# Changing an antibody against a FeoC domain protein

The target is a transcriptional regulator HTH-type FeoC domain-containing protein from Legionellaceae.

Target sequence: MLLALRDFIQRHQVVSTEQLGREFRIALDALEPILAIWINKGSIRQAQDKKGCGTTCRSCRPQRIVYYEWCGE

Starting antibody Fv, with heavy (H:) and light (L:) chains each numbered sequentially: VH: EVQLVESGGGLIQPGGSLRLSCAASGLTVSYYVMSWVRQAPGKGLEWVSVLINDGNAYYAGSVKGRFTISRDNSKNTLYLQMNSLRAEDTAVYYCARRMSISKLDVWGQGTTVTVSS VL: DIQMTQSPSSLSASVGDRVTITCRASQSIKKYLNWYQQKPGKAPKLLIYAASKLQSGVPSRFSGSGSGTDFTLTISSLQPEDFATYYCQQGEIISDYTFGPGTKVDIK

This is the structural model for those sequences.
Amino acid sequence: MLLALRDFIQRHQVVSTEQLGREFRIALDALEPILAIWINKGSIRQAQDKKGCGTTCRSCRPQRIVYYEWCGE
Amino acid sequence: EVQLVESGGGLIQPGGSLRLSCAASGLTVSYYVMSWVRQAPGKGLEWVSVLINDGNAYYAGSVKGRFTISRDNSKNTLYLQMNSLRAEDTAVYYCARRMSISKLDVWGQGTTVTVSS
Amino acid sequence: DIQMTQSPSSLSASVGDRVTITCRASQSIKKYLNWYQQKPGKAPKLLIYAASKLQSGVPSRFSGSGSGTDFTLTISSLQPEDFATYYCQQGEIISDYTFGPGTKVDIK
């Protein structure tokens, strides 16, 4: 699963957590630790957007989109 | 060979509508983030719209509410529906593939839209 | 919004000259800056991405450097085919990205 997630993000270049959840049939809370491994290695980053809503915000509006993008070589 | 070909440009009066098409070959449009970039005569490049491969769309403030980006996966074609056109929308419109970090690595040849009374 | 500026707006140089073009962002964009070349009547072509990485098929005389807010495109030995306008573009924000105003390079 760890390598398959990396390869999927490398292939698509930009993905959302909802897209990943659908592709791998995994709950979002199970995806986050796997994504963190690749983020810590520098292969993936959480894409920046204009809204700036922090990860601790429990009342964030539904329009907040979380995207990850490939940064590796 | 990867290729993007835009069409549907032309002369239109202010307030009119046009739909631009971007036919792709050698790449699958639903697989990638696709975008529209325009260039007014004698001016620089201006980002217009992006369609994320999950179906979400984003727009420059100058076109939001008037323009709609979409795709037809069966035709492997990206669209830009332009409504309520204004003189300032006059430009060459390019279709481009957006890769990570917003690099635009494949561009079409452009199609010209002229909005004039 | 991130604003991008470029300097100079235009320049003239001879074949063989070293040419340097600068780009400045209004806030840090880390290394997420791209450079494009556009010849008259043609679509832009990607040259450099992530500030310093050369796109496949681009001649090695092109190089990029910088991070944060200040970036440089260098052409080490100007060739006749390098007559073009050069644009920088920020890639930090996925849902909104801005091009610089361009630098026109004329060959004497």
């Amino acid at each position: 699963m760890l390598l398959a997630l990396r390869d999927f993000i490398q292939r698509h270049q930009v993905v959302s957590t909802e897209q990943l959840g659908r592709e791998f049939r995994i709950a979002l809370d199970a995806l986050e630790p796997i994504l963190a491994i690749w983020i810590n290695k520098g292969s993936i980053r959480q894409a920046q957007d204009k809204k700036g809503c922090g990860t601790t915000c429990r009342s964030c509006r539904p329009q907040r989109i979380v995207y990850y993008e490939w940064c590796g070589e | 060979e990867v290729q993007l070909v835009e069409s549907g440009g032309g002369l239109i009066q202010p307030g009119g509508s046009l739909r631009l098409s971007c036919a792709a070959s050698g790449l699958t449009v639903s697989y990638y983030v696709m975008s529209w970039v325009r260039q007014a005569p004698g001016k620089g490049l201006e980002w217009v719209s992006v369609l994320i491969n999950d179906g979400n769309a984003y727009y420059a403030g100058s076109v939001k509410g008037r323009f709609t980006i979409s795709r037809d996966n069966s035709k492997n074609t990206l669209y830009l529906q332009m409504n309520s056109l204004r003189a300032e929308d006059t430009a060459v419109y390019y279709c481009a593939r957006r890769m990570s970090i917003s690099k635009l690595d494949v561009w079409g040849q452009g199609t010209t839209v002229t909005v004039s009374s | 919004d991130i604003q991008m500026t470029q300097s100079p707006s235009s320049l003239s140089a001879s074949v063989g000259d070293r040419v340097t073009i600068t780009c400045r962002a209004s806030q840090s964009i880390k290394k997420y800056l791209n450079w494009y070349q556009q010849k008259p009547g043609k679509a832009p072509k990607l040259l450099i991405y992530a500030a310093s990485k050369l796109q496949s098929g681009v001649p090695s005389r092109f190089s990029g450097s910088g991070s944060g807010t200040d970036f440089t495109l260098t052409i080490s030995s100007l060739q006749p085919e390098d007559f073009a306008t050069y644009y920088c573009q920020q890639g930090e924000i996925i849902s909104d990205y801005t091009f610089g105003p361009g630098t026109k390079v004329d060959i004497k």

All structures and binding effects described here are predicted by computation, and none has been measured.

## 1. What does H:Y31N/L:Y32Q/L:I94L do?

H:Y31 lies against target H12 and hydrogen-bonds to it through its own backbone. L:Y32 rests on target R45, while L:I94 touches A47, D49 and Y67.

The modelled interface is about as good as before, so the starting design remains the running best. Both amides keep their packing partners, though H:N31 loses the hydrogen bond. The leucine trades target D49 for V14 and keeps a backbone bond to Q48. Largely preserved packing may explain the tolerance.

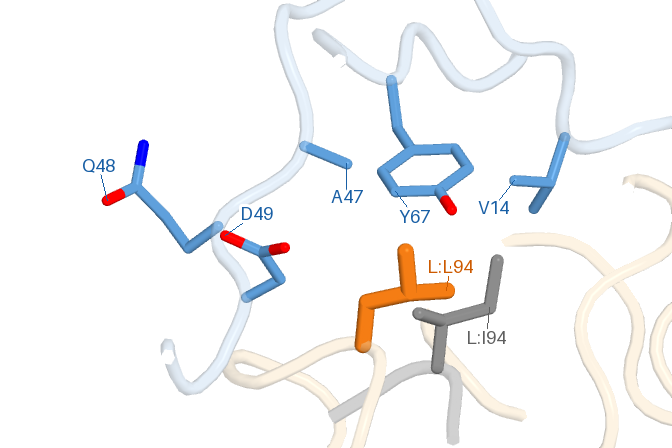
L:I94L near target V14, A47, Q48, D49 and Y67, with the old side chain gray, the new one orange and target residues blue. Each close-up shows one of several predicted models, with close polar atoms joined by dashes; a bond that most other predictions lack is treated as absent in the text.

## 2. How does H:M99L compare?

H:M99, in CDR-H3, leans on target Q13.

The calculation has no clear preference, and the methionine stays. Leucine makes the same contact, suggesting that either medium-sized aliphatic side chain can fill this spot.

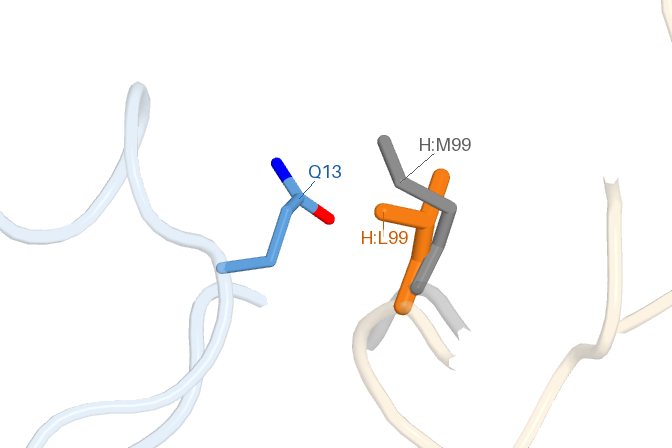
H:M99L beside target Q13.

## 3. What follows from H:I101E/L:I94Q?

Two isoleucines become polar. The backbone of H:I101 bonds to target E69, and L:I94 in CDR-L3 covers A47, D49 and Y67.

The pair is predicted to destabilize the complex and is dropped. No reliable pose emerges, so the new contacts are unknown. Glutamate might repel E69, and glutamine might suit the partly nonpolar patch poorly, but the effects cannot be separated.

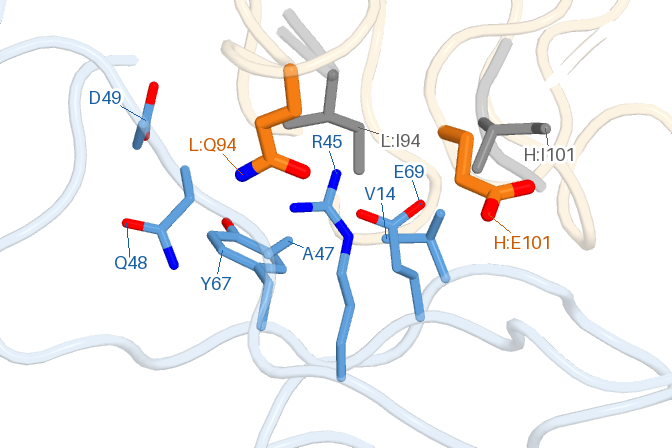
H:I101E/L:I94Q with target residues including A47, Q48, Y67 and E69.

## 4. What happens with H:S100G?

H:S100 in CDR-H3 touches target Q13 and W70, hydrogen-bonding to Q13 and to the W70 backbone.

The modelled interface improves, and this becomes the running best. Glycine retains only its backbone bond to Q13, so the contacts do not explain the gain. Its extra backbone freedom may let the loop settle with less strain.

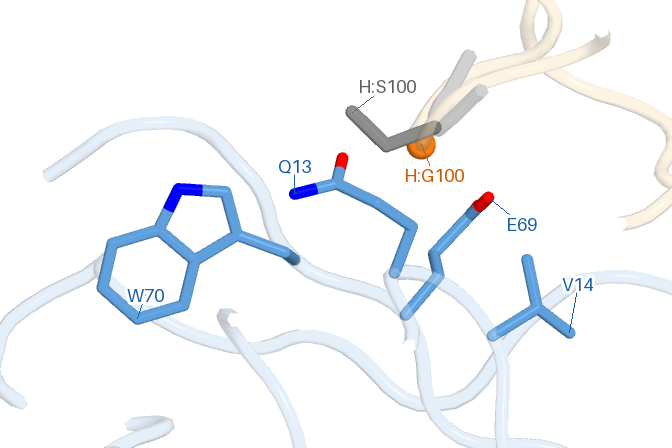
H:S100G near target Q13, V14, E69 and W70.

## 5. How does H:M99L fare beside H:G100?

H:M99 still sits against target Q13, now with a glycine neighbour.

Predicted stability is essentially unchanged, and the running best stands. Leucine again takes over the Q13 contact, and H:Y31 picks up a backbone bond to target H12. The neighbouring glycine apparently makes little difference to this swap.

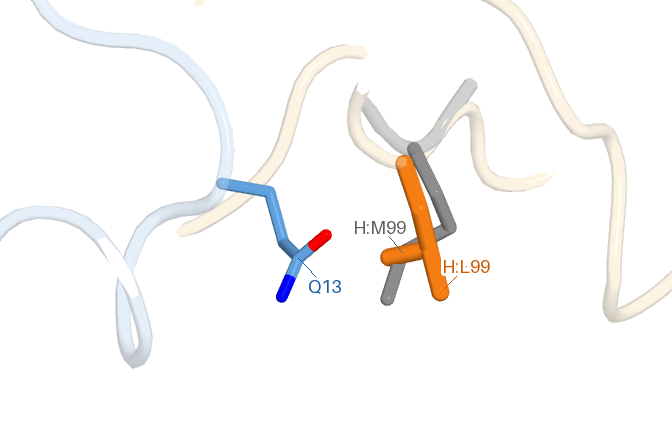
H:M99L next to target Q13.

## 6. What is the effect of H:N53G/H:Y58F/H:M99L?

In CDR-H2, H:N53 bonds to the backbone of target V14, and H:Y58 grazes D49 and Y67. H:M99 contacts Q13.

This candidate is disfavored by the calculation and set aside. Glycine gives up the V14 bond, and phenylalanine only brushes D49. H:S102 replaces H:I101 in bonding to target E69. Since H:M99L alone is neutral, the CDR-H2 changes are the likelier cause, though neither is isolated.

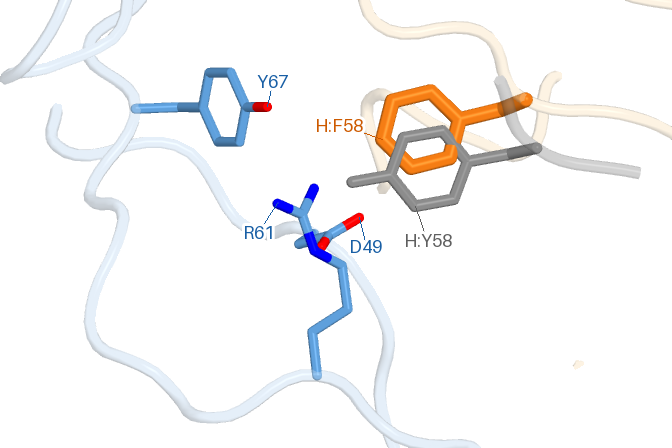
H:Y58F near target D49, R61 and Y67.

## 7. Where does H:V33A/H:S102G lead?

H:V33 in CDR-H1 presses on target V14, while H:S102 in CDR-H3 makes only glancing contact with E69.

The pair is predicted to stabilize the complex greatly, and both changes join the running best. Alanine has no steady target contact, and glycine still just skims E69. However, H:R98 now reaches target V14, H:D54 reaches Q19, and H:Y31 bonds to H12. Trimming side chains may let neighbours fit more closely, but the credit belongs to the pair.

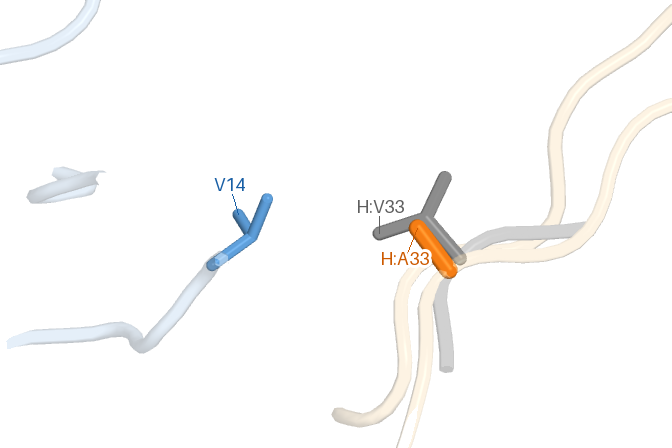
H:V33A beside target V14.

## 8. What comes of H:M99L/L:I93S?

H:M99 meets target Q13, and L:I93 in CDR-L3 lies along Q48 and D49.

The modelled interface holds level, so neither change is adopted. Leucine keeps Q13, while serine only grazes R45 and Q48. L:I94 loses its backbone bond to Q48, and H:Y58 gains a hydrogen bond to target Y67. These shifts may offset each other, and the bulk of L:I93 seems dispensable.

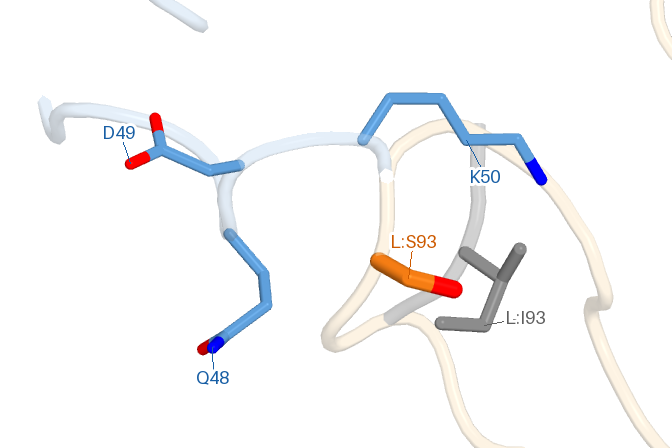
L:I93S near target Q48, D49 and K50.

## 9. What does H:Y31F/H:N53S do?

H:Y31 rests on target R11 and H12, and H:N53 bonds to the V14 backbone.

The calculation rates this much like the running best, which stays. Phenylalanine preserves the tyrosine's contacts, suggesting the hydroxyl adds little. Serine keeps the V14 bond and adds one to target Q19, without a clear net benefit.

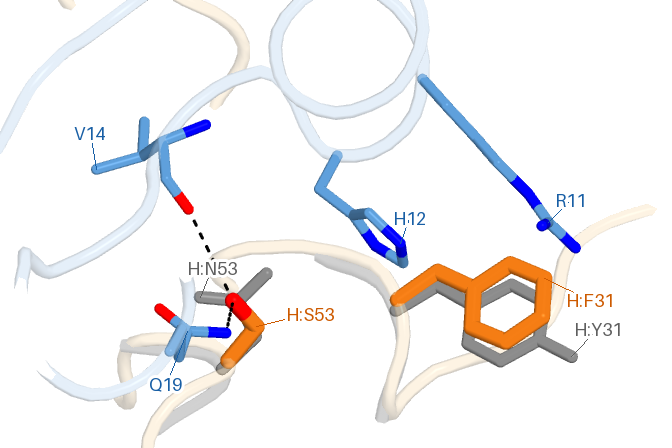
H:Y31F/H:N53S with target R11, H12, V14 and Q19.

## 10. How does H:D54E/H:I101P/L:E92Y fare?

H:D54 touches target Q19 and hydrogen-bonds to Y67. H:I101 touches C71 and makes a backbone bond to E69. L:E92 forms a salt bridge with R45.

The modelled interface deteriorates sharply, and the candidate is discarded. The longer H:E54 pairs with target R22 but leaves Y67. Proline, which has no backbone NH, loses the E69 bond, and tyrosine cannot replace the salt bridge to R45. Any of these polar losses could contribute.

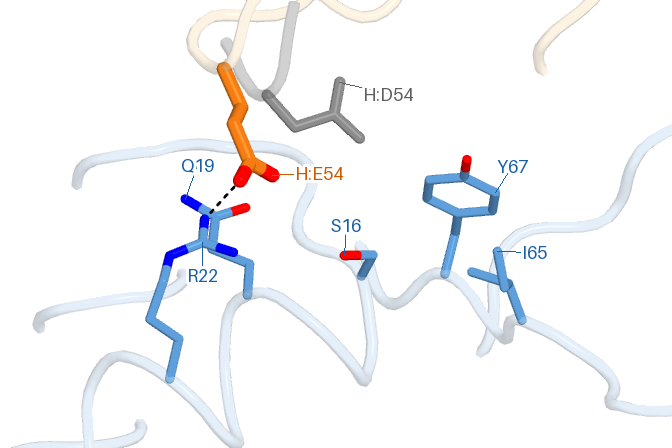
H:D54E near target S16, Q19, R22, I65 and Y67.

## 11. What happens with H:Y31D?

The aromatic H:Y31 in CDR-H1 contacts target R11 and H12.

No real change in stability is predicted, and tyrosine is retained. Aspartate loses R11 but keeps both the packing and the backbone bond at H12. Together with the asparagine and phenylalanine variants, this suggests an undemanding position.

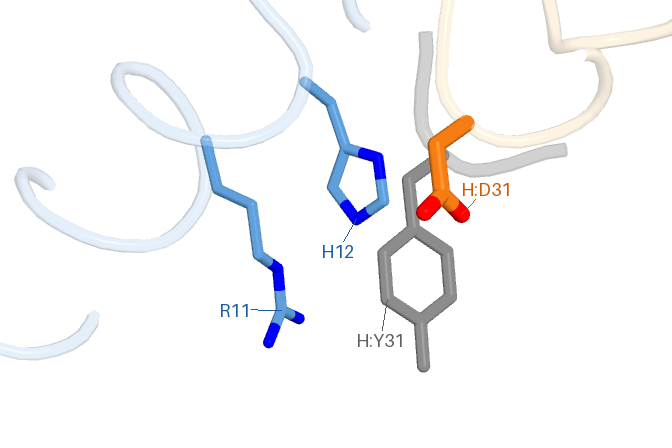
H:Y31D beside target R11 and H12.

## 12. What is the effect of H:I52P/H:N53G/L:I93S?

H:I52 lies on target Y67, H:N53 bonds to the V14 backbone, and L:I93 touches Q48 and D49.

The combination is favored by the calculation and becomes the running best. Proline keeps the Y67 contact, while glycine and serine barely reach the target. H:A33 now meets target V14, and H:D54 bonds to S16, despite nearing the like-charged E18. The proline-glycine pair may reshape CDR-H2 usefully. H:N53G also appears in disfavored candidate 6, so its value may depend on its neighbours.

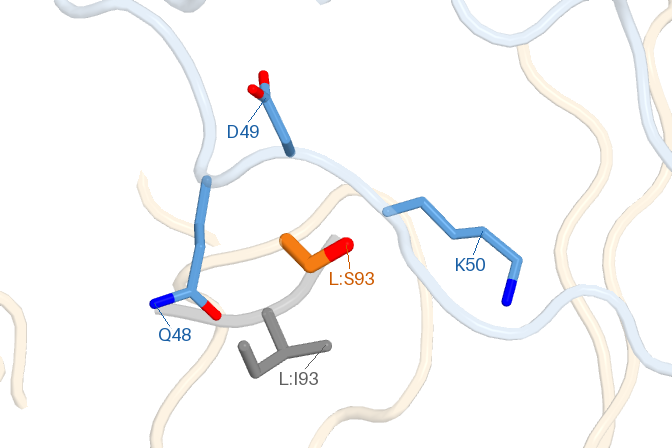
L:I93S with target Q48, D49 and K50.

## 13. How does H:M99F compare?

An aromatic ring replaces H:M99, which sits against target Q13.

This change is predicted to destabilize the complex and is not kept. Phenylalanine still touches Q13, but the antibody shifts, pulling H:A33 off target V14 and H:Y58 off K50. Because leucine is tolerated in earlier candidates, the ring's size or rigidity is the likely problem.

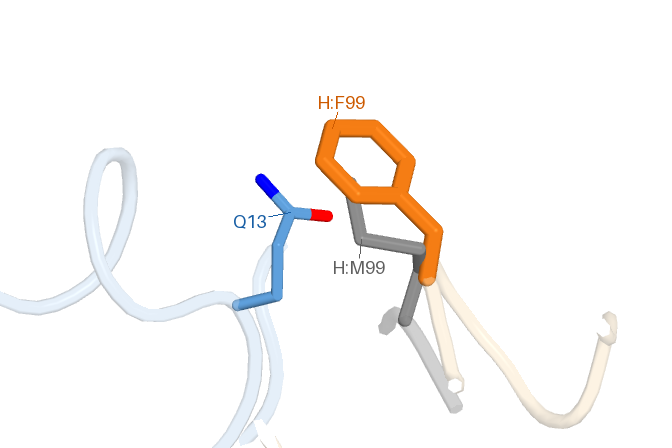
H:M99F against target Q13.

## 14. What follows from H:I101Y/L:I94V/L:D96N?

H:I101 contacts target R45 and C71, L:I94 rests on Y67, and L:D96 forms a salt bridge with K50.

The modelled interface deteriorates, leaving the running best in place. Tyrosine leaves R45 but bonds to the C71 backbone, and valine touches V14 and Y67. The neutral asparagine has no lasting target contact. Losing the charge pair with K50 is a plausible cause, though it is not tested alone.

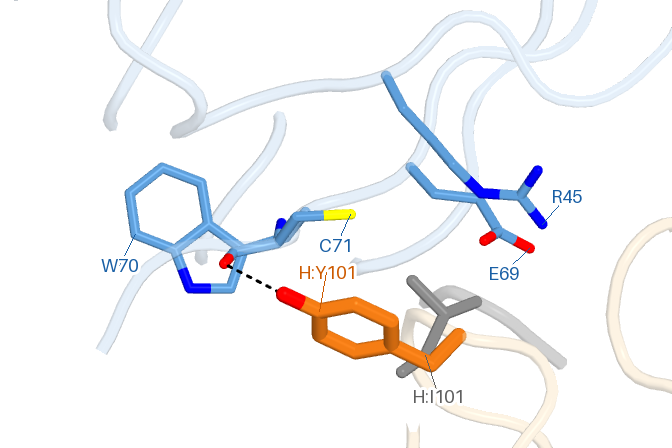
H:I101Y near target R45, E69, W70 and C71.

## 15. What comes of H:Y32F/H:G55S/L:Y32R?

H:Y32 lies against target H12 and Q13, H:G55 has no steady partner, and L:Y32 in CDR-L1 rests on R45.

The calculation strongly disfavors this candidate, and it is dropped. Phenylalanine keeps its contacts and serine makes no steady ones, but arginine puts a positive charge against target R45. Repulsion is a likely explanation, since candidate 1 tolerates neutral glutamine there. Replacing the glycine might also strain CDR-H2.

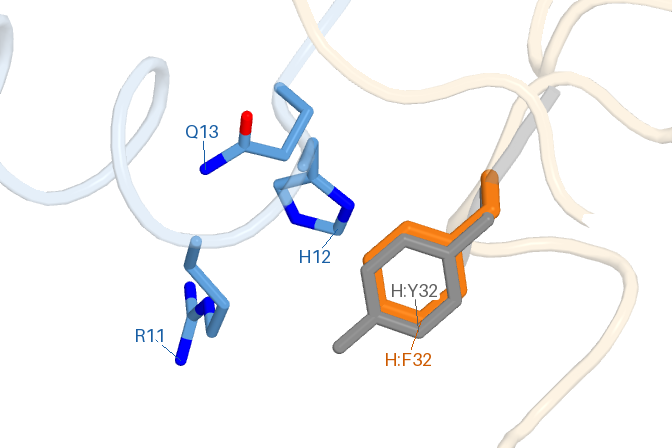
H:Y32F beside target R11, H12 and Q13.

## 16. What does H:Y58A do?

H:Y58 now lies against target K50 and Y67, and hydrogen-bonds to the latter.

The change is predicted to destabilize the complex, so tyrosine stays. Alanine loses these contacts, the pose shifts, and the salt bridge from L:D96 to K50 disappears. The tyrosine probably braces this part of the interface.

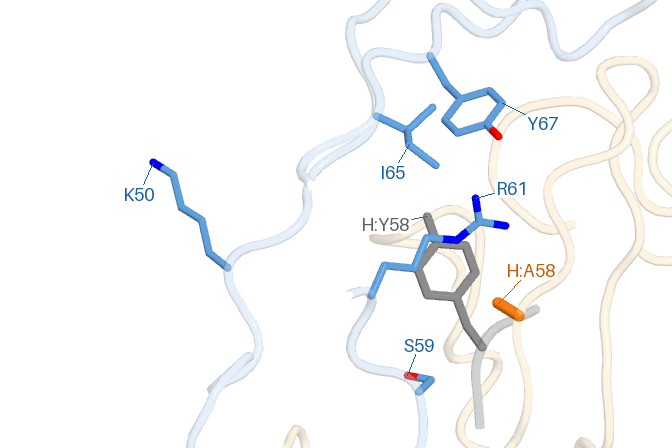
H:Y58A near target residues including K50, I65 and Y67.

## Which design ranks highest?

Candidate 12 is the best overall, carrying H:V33A/H:I52P/H:N53G/H:S100G/H:S102G/L:I93S. Its interface is confidently modelled, and its predicted binding is far better than that of the starting design.

Final sequence: VH: EVQLVESGGGLIQPGGSLRLSCAASGLTVSYYAMSWVRQAPGKGLEWVSVLPGDGNAYYAGSVKGRFTISRDNSKNTLYLQMNSLRAEDTAVYYCARRMGIGKLDVWGQGTTVTVSS VL: DIQMTQSPSSLSASVGDRVTITCRASQSIKKYLNWYQQKPGKAPKLLIYAASKLQSGVPSRFSGSGSGTDFTLTISSLQPEDFATYYCQQGESISDYTFGPGTKVDIK

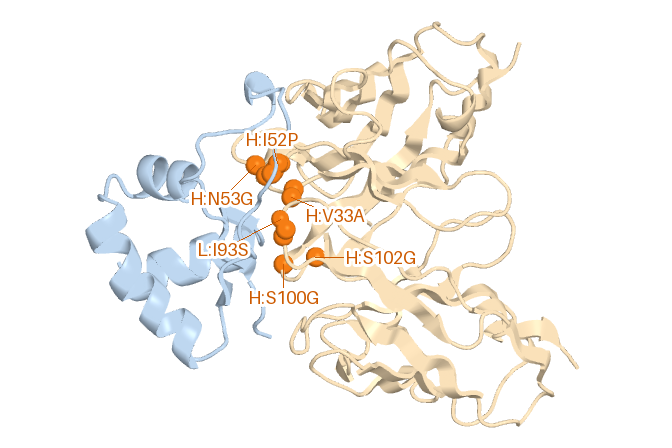
The whole final complex, with the target pale blue, the binder pale orange and side chains that differ from the start as orange spheres.

## What does this target want from a binder?

The predictions favor compact heavy-chain loops along target Q13, V14 and E69. Glycine at H:100 helps on its own, and H:A33 with H:G102 gives the largest gain. H:P52, H:G53 and L:S93 are favored as a group. H:99 suits methionine or leucine, while H:31 accepts varied side chains.

The modelled interface rests on complementary charges: L:E92 with target R45, L:D96 with K50, H:R98 with E69 and L:K53 with E73. Target Y67 is surrounded by nonpolar H:P52 and L:I94, with hydrogen bonds from H:D54 and H:Y58. H:I101 supplies packing and a backbone bond to E69.

The calculations argue against phenylalanine at H:99 and alanine at H:58. Less certainly, because these changes come in groups, they also discourage placing a positive charge against R45, removing the acids facing R45 and K50, and replacing H:I101.